Nanobody substitutions against a putative nickel-responsive regulator

The target, a putative nickel-responsive regulator from Archaea (possibly one domain of it): MVIVSLSIPDELLSELDSVLGEEWYASRSEVIRQAVRKYISEYKQLEAIEGEVVATITVLYEKVTKDIELTHVQHEYQDIITTYLHSHLTEKSCLEVMVVKGPSERLRHLIDGLKSNRRVEQIKFSVMSMEIKNNSP

The starting nanobody, numbered sequentially along its chain: QVQLQESGGGLVQAGGSLRLSCAASGSISGFKYVGWYRQAPGKQREFVAISGTSSTSYAGSVKGRFTISRDNAKNTVYLQMNSLEPEDTAVYYCNVYIGGRHYWGQGTQVTVSA

Folding the sequences together gives this model.
């Protein structure tokens, strides 16, 4: 077992500790290991998808300036985005839902961009391919 | 950071071919995504071609006519454009996509006459 040190914002760590203290005996390390395993699993599943795909992407993001970066996403990926819904949840938070159809490489390119955007609070996606029926737990 | 310089644009008749080149200051073998975009007059920039680590993808309008390739030894990305149509007239931009950010060249003009 390898020991590593992580730098984590105080507020995020406090939120983690609050969840741990309420319901379960899980340690910080166990939750972090589970989060890392989930990240790796999702990455590998996405990398394994080939050819044409259909997917939904749900993005919750913070609106901190007048410049809306997800509007640029719609224009850049208009070749694969078939439908989108944009909703203002609060004055500082937006929700966007995108339906995409196209090459899996373009989908990964889009998701990589969303994951790297610091204003994105949450991203969830579901790929609807022939493989979805076979991947039930 | 990453500097990109396109070349090979010009005027060509419909049905003709051009090969665009893009020289990069960083090693292109280390970039997951390199690509080409274009912007026609009065339009927004649009996706043309992308080269990932194991596969390529093309806009529907250029599929079968354009081919993206990399030459890691020369640190250069190419776009071979065949069977050019007047609708392909645009400024073509080389692109590197790192960490969700685009890095652009200055662009090279391609003009296809009828």
């Amino acid at each position: 077992m390898v020991i590593v040190s992580l730098s984590i914002p105080d507020e995020l760590l406090s939120e983690l500790d609050s969840v741990l203290g309420e319901e379960w005996y899980a340690s910080r390390s166990e939750v972090i290991r589970q989060a890392v395993r989930k990240y790796i699993s999702e990455y590998k599943q996405l990398e394994a998808i080939e050819g044409e795909v259909v997917a939904t992407i749900t993005v919750l993001y913070e609106k901190v300036t007048k410049d809306i970066e997800l509007t640029h996403v719609q224009h850049e990926y208009q070749d694969i985005i078939t439908t989108y819904l944009h909703s203002h949840l609060t004055e500082k938070s937006c929700l966007e839902v995108m339906v995409v159809k196209g090459p899996s490489e373009r989908l990964r390119h889009l998701i990589d961009g969303l994951k790297s955007n610091r204003r994105v609070e949450q991203i969830k996606f579901s790929v609807m391919s022939m493989e979805i029926k076979n991947n039930s737990p | 950071q990453v500097q990109l310089q396109e070349s090979g644009g010009g005027l060509v008749q419909a049905g003709g071919s051009l090969r665009l080149s893009c020289a990069a200051s960083g090693s292109i073998s280390g970039f997951k995504y390199v690509g080409w975009y274009r912007q026609a007059p009065g339009k927004q920039r649009e996706f043309v071609a992308i080269s990932g680590t194991s596969s390529t993808s093309y806009a529907g309008s250029v599929k079968g006519r354009f081919t993206i390739s990399r030459d890691n030894a020369k640190n250069t990305v190419y776009l071979q454009m065949n069977s050019l149509e007047p609708e392909d007239t645009a400024v073509y931009y080389c692109n590197v996509y790192i960490g969700g950010r685009h890095y652009w060249g200055q662009g090279t003009q391609v003009t296809v006459s009828a």

Every structure and outcome here reflects how a structure prediction model sees the interface, and none is a laboratory measurement.

The first design combines Y33→L in CDR1 with Y97→N and H102→K in CDR3. It is a far poorer predicted binder than its parent, the starting nanobody, and has no reliable pose. Both tyrosines lie against target H109, with Y33 also hydrogen bonding to target D112, while H102 bonds to target E76. Losing three rings together probably removes too much contact surface.

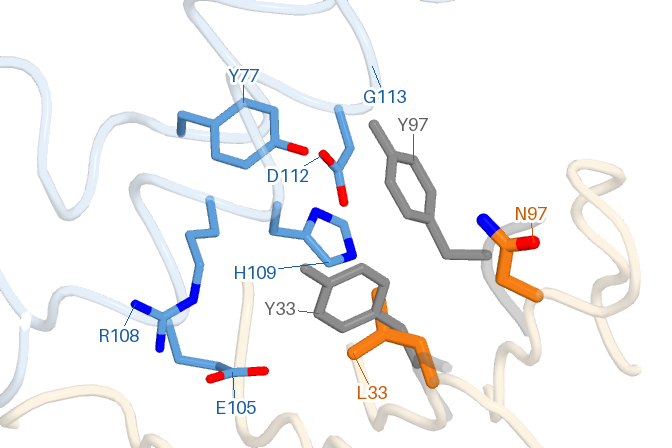
Y33→L and Y97→N on the parent's pose near target H109, D112 and G113, with old side chains gray, new ones orange and target residues blue. The close-ups each come from a single predicted structure, whose polar contacts are dashed; some don't hold up in repeat predictions, and the text doesn't count them.

S57→D, in CDR2, gives a poorer predicted binder. The serine rests against target R106, so an acid might seem a natural partner, but the model cannot place this variant with confidence and the contacts offer no explanation.

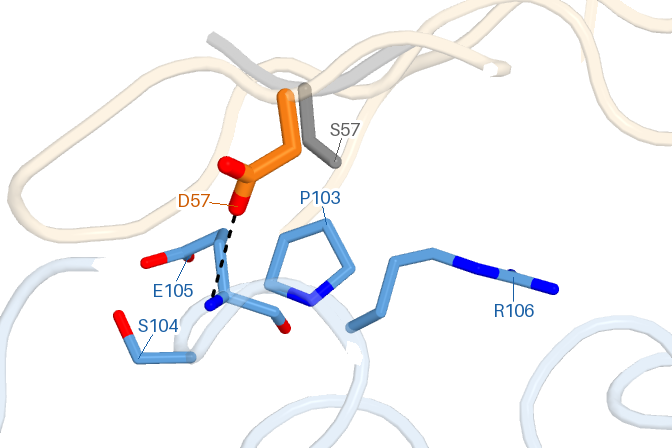
S57→D beside target P103, E105 and R106.

With H102→N alone, the nanobody is a far poorer predicted binder. Its pose is uncertain. Asparagine can hydrogen bond, but in this setting it apparently does not replace the histidine's link to target E76. The starting design remains the parent.

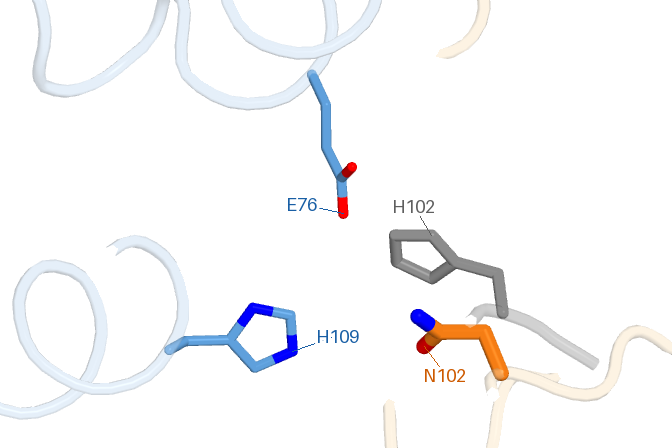
H102→N on the parent's pose, near target E76 and H109.

G30→S in CDR1, S54→R in CDR2 and Y97→F together make a better predicted binder, which becomes the parent. Position 30 has no consistent target contact before or after. Neither does S54, but R54 reaches the backbone of target E47 and forms a salt bridge with target E50. F97 gives up the tyrosine's hydrogen bonds while keeping its packing against target H109 and G113. The arginine's reach is a plausible source of the gain, though no substitution is tested separately.

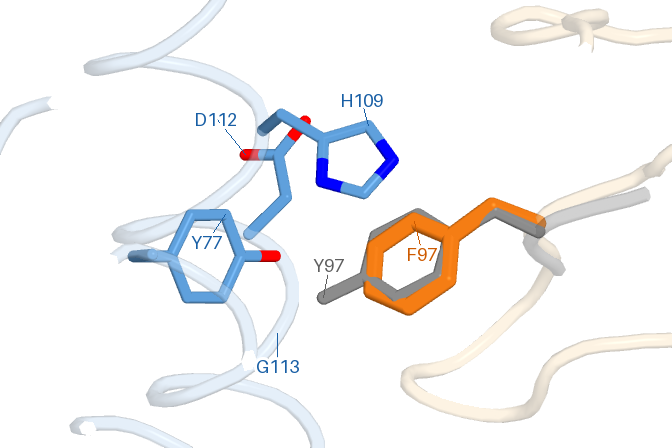
Y97→F among target Y77, H109, D112 and G113.

The next design carries R54→N, S57→F and F97→W, and is a far poorer predicted binder, without a dependable pose. Asparagine may be too short to reach target E47 and E50, and the larger rings may crowd target P103 and H109. Their effects cannot be separated.

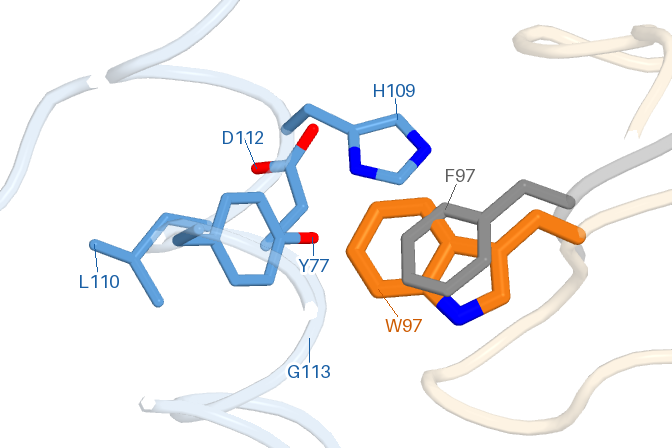
F97→W near target Y77, H109 and G113.

R54→K is about as good a predicted binder as the parent, which keeps its arginine. Lysine preserves the packing and backbone hydrogen bond at target E47 but lacks the salt bridge to E50. That bridge therefore seems dispensable when a long, basic side chain still reaches E47.

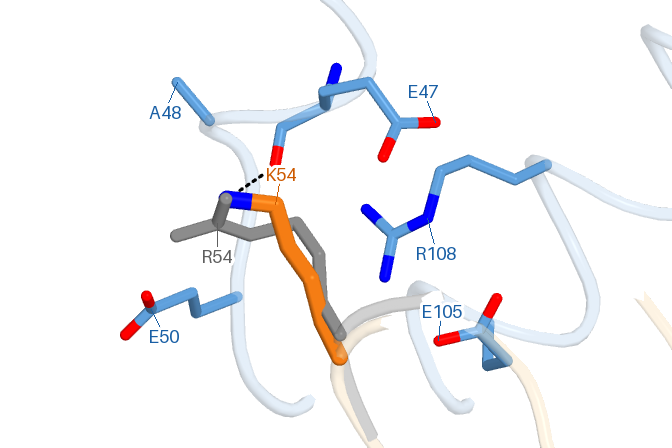
R54→K beside target E47 and E50.

Applying S57→D to the current parent yields a poorer predicted binder. The aspartate touches target P103, as the serine does, but brings its negative charge close to target D79. Binder S55 also loses a backbone hydrogen bond to target E105. Both may contribute in this pose, and the substitution is dropped.

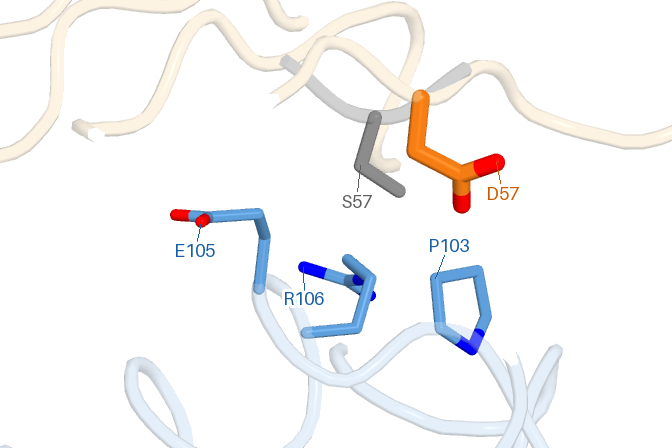
S57→D near target P103, E105 and R106.

Y33→R, G52→D and G100→Y produce a far poorer predicted binder. No pose is trustworthy. The parent's Y33 spreads across target E105, H109 and D112, a fit that flexible arginine may not reproduce. The glycines only graze the target, G52 at E105 and G100 at G113 and S116, so their replacements could add charge repulsion and crowding, respectively.

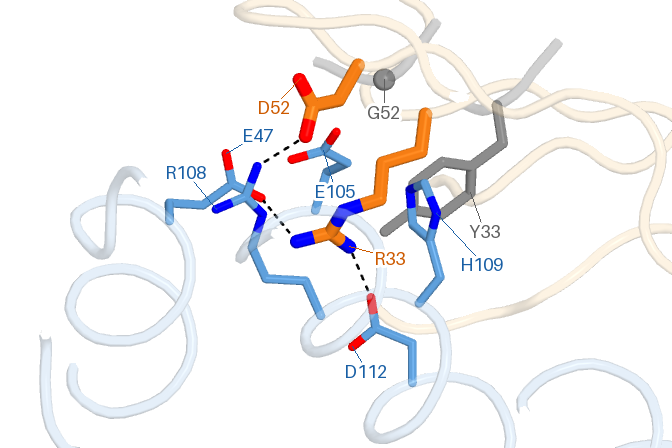
Y33→R and G52→D near target E105, H109 and D112.

Three CDR2 substitutions, I50→V, R54→E and S55→G, also give a far poorer predicted binder, with no settled pose. Valine shortens a side chain that touches target E105, R106 and H109, and glycine removes a hydroxyl at E105. Glutamate reverses the charge facing target E47 and E50, making repulsion a likely contributor.

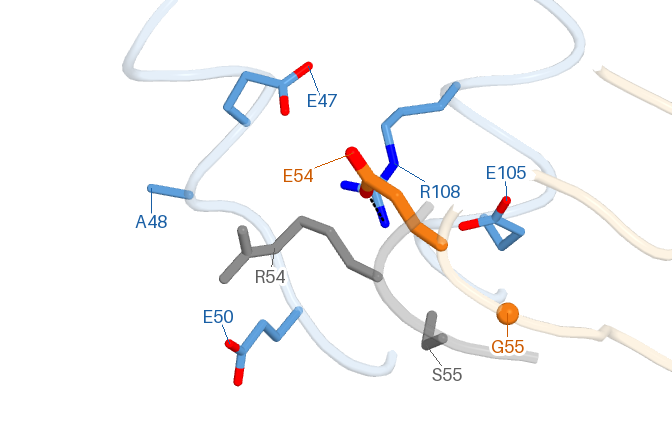
R54→E and S55→G near target E47, E50 and E105.

A design with G52→P, S57→T and F97→S is a far poorer predicted binder and cannot be positioned reliably. Serine removes the ring that covers target H109 and G113. Proline may distort CDR2 near target E105, and threonine adds a branch beside P103, so the cause stays open.

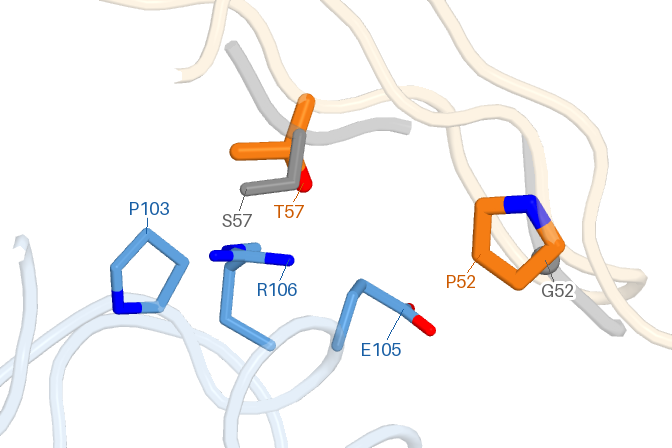
S57→T and G52→P near target P103, E105 and R106.

Pairing S57→D with H102→N gives a better predicted binder, and both pass into the new parent. N102 hydrogen bonds to target E76, Y77 and H109, where histidine bonds only to E76. D57 gains a hydrogen bond to the backbone of target E105, despite lying near its negative charge. Binder Y37 switches from E76 to R106, Y33 gains packing against R108, and binder K32 and Q44 lose their bonds to E47 and H75. Each substitution has been unfavorable alone, although H102→N was tried only in the starting design. The gain seems to depend on context, perhaps through this rearrangement of the interface.

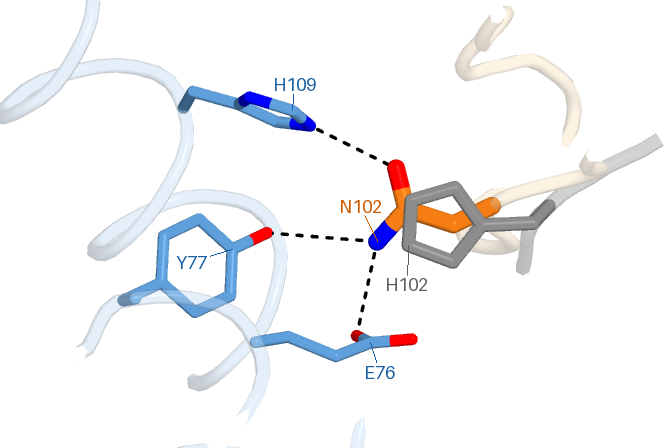
H102→N among target E76, Y77 and H109.

R54→P with D57→G makes a far poorer predicted binder. In the parent, R54 lies against target E47 and R108 and bonds to the backbone of E47 and, through its own backbone, to E105. Proline keeps only the E47 packing, and G57 scarcely reaches target P103 and E105. Binder I50 also loses R106 and N102 loses Y77, suggesting that the loosening spreads beyond the substituted sites.

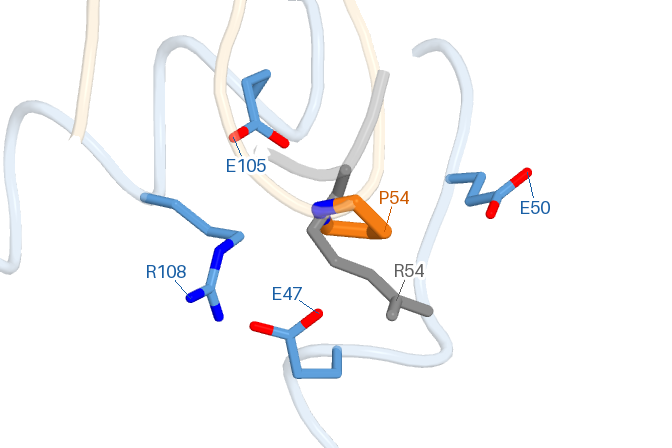
R54→P near target E47, E105 and R108.

The combination of Y33→H and N102→D is a poorer predicted binder. H33 still touches target R108 and H109 and hydrogen bonds to E105 and D112. D102 keeps only the H109 bond of the asparagine's three, plausibly because an aspartate cannot donate hydrogen bonds and is repelled by target E76. Binder R45 gains a salt bridge to E76, but binder F47 and I50 lose packing. The parent is unchanged.

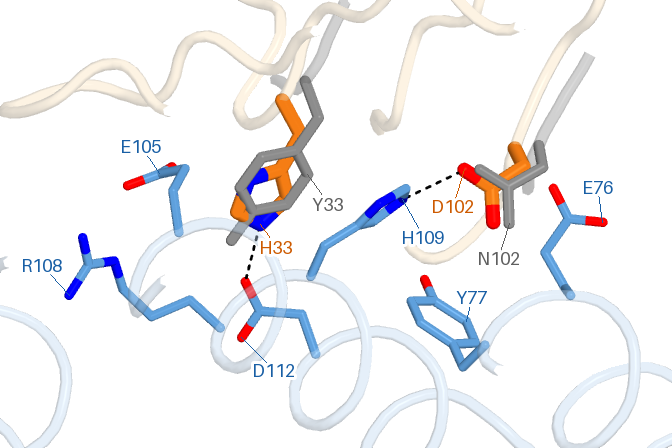
Y33→H and N102→D near target E76, Y77, H109 and D112.

Y33→Q on its own gives a far poorer predicted binder, whose pose is unresolved. The tyrosine lies across target E105, R108, H109 and D112, hydrogen bonding to D112 and the R108 backbone. Glutamine can also donate hydrogen bonds, so the result suggests that the ring's broad, rigid shape matters.

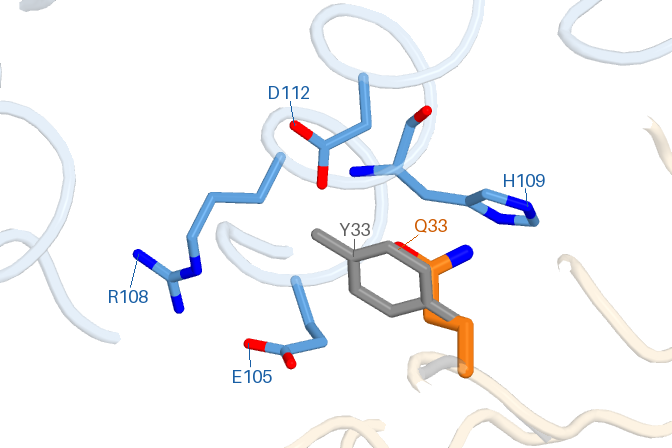
Y33→Q on the parent's pose, among target E105, R108, H109 and D112.

With Y33→H, G52→R and N102→Y, the design is a far poorer predicted binder. The model finds no convincing pose. Since H33 held a pose alongside D102, suspicion falls on the added bulk: arginine replaces a glycine near target E105, and tyrosine replaces the compact amide linking E76, Y77 and H109.

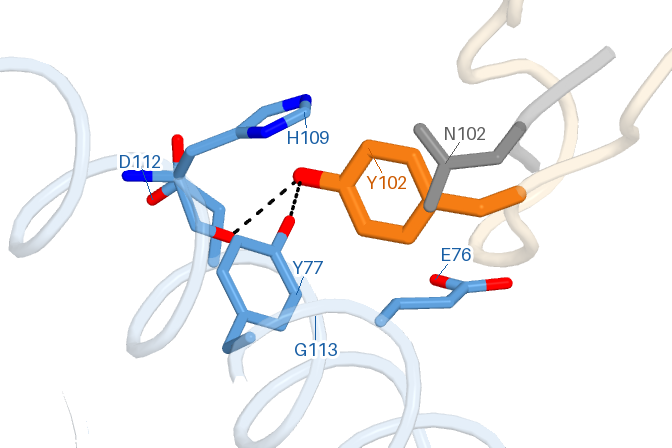
N102→Y near target E76, Y77 and H109.

Y33→P, I50→V and R54→D give a far poorer predicted binder that docks differently. P33 now meets target Q78 and D79, V50 touches only R106, and D54 sits near the like charge of target E76. Removing both the tyrosine ring and the basic side chain probably leaves too little to hold the parent's orientation.

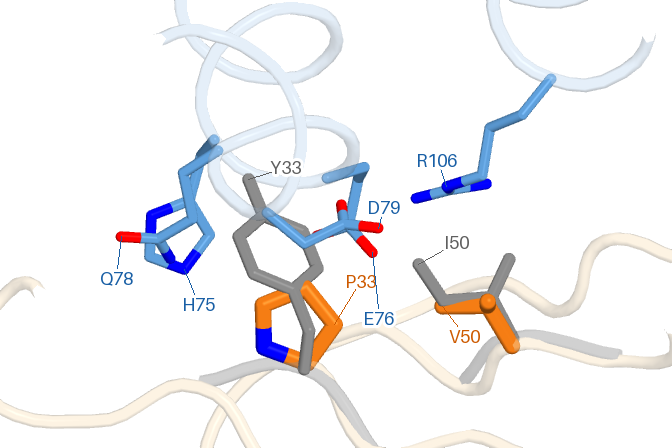
Y33→P and I50→V near target Q78, D79 and R106, with the old binder laid onto the new pose.

T53→P, in CDR2, is a better predicted binder and is kept. The threonine's backbone hydrogen bonds to target E105, whereas proline only brushes that residue, so the contacts do not explain the gain. Proline may stiffen the loop in a shape that presents the neighboring R54 well.

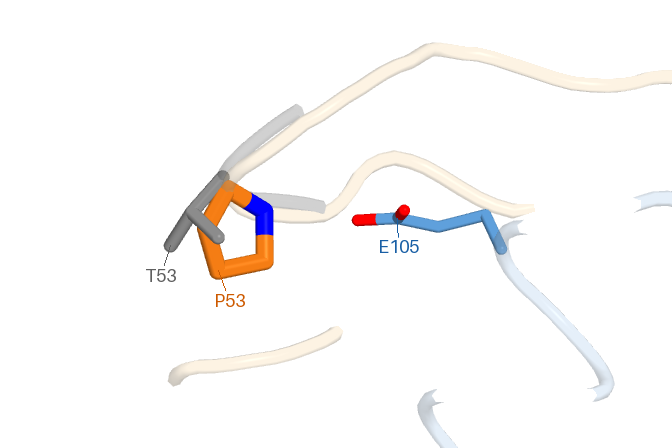
T53→P beside target E105.

This design is the best of the run, carrying G30→S, T53→P, S54→R, S57→D, Y97→F and H102→N. It is a far better predicted binder than the starting nanobody, though its modelled interface is only moderately confident.

Its sequence: QVQLQESGGGLVQAGGSLRLSCAASGSISSFKYVGWYRQAPGKQREFVAISGPRSTDYAGSVKGRFTISRDNAKNTVYLQMNSLEPEDTAVYYCNVFIGGRNYWGQGTQVTVSA

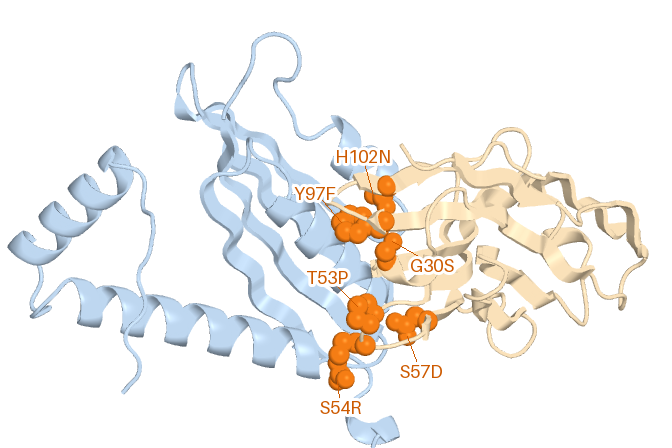
The final complex, with the target pale blue, the binder pale orange and side chains that differ from the start as orange spheres.

The predictions favor a binder that covers the target helix from E105 to G113 with aromatic and hydrophobic side chains. Tyrosine at binder position 33 has the clearest support. Position 97 suits phenylalanine against target H109, D112 and G113, with no apparent need for a hydroxyl. Binder I50, F47 and Y37 pack around target R106, and K32 pairs with D112.

At the edges, the predictions favor a long, basic residue at binder position 54, reaching target E47, with proline before it at 53. A small, neutral amide at 102 links target E76, Y77 and H109, but is favored only in company with D57, which itself is unfavorable alone.

The changes to avoid are those seen in poorer predicted binders: losing the ring at 33 or 97, enlarging 97 to tryptophan, putting an acid at 54 or 102, placing proline at 54, and replacing the glycines at 52 and 100. Most were tried only in combination, so these cautions are less certain than the case for keeping Y33.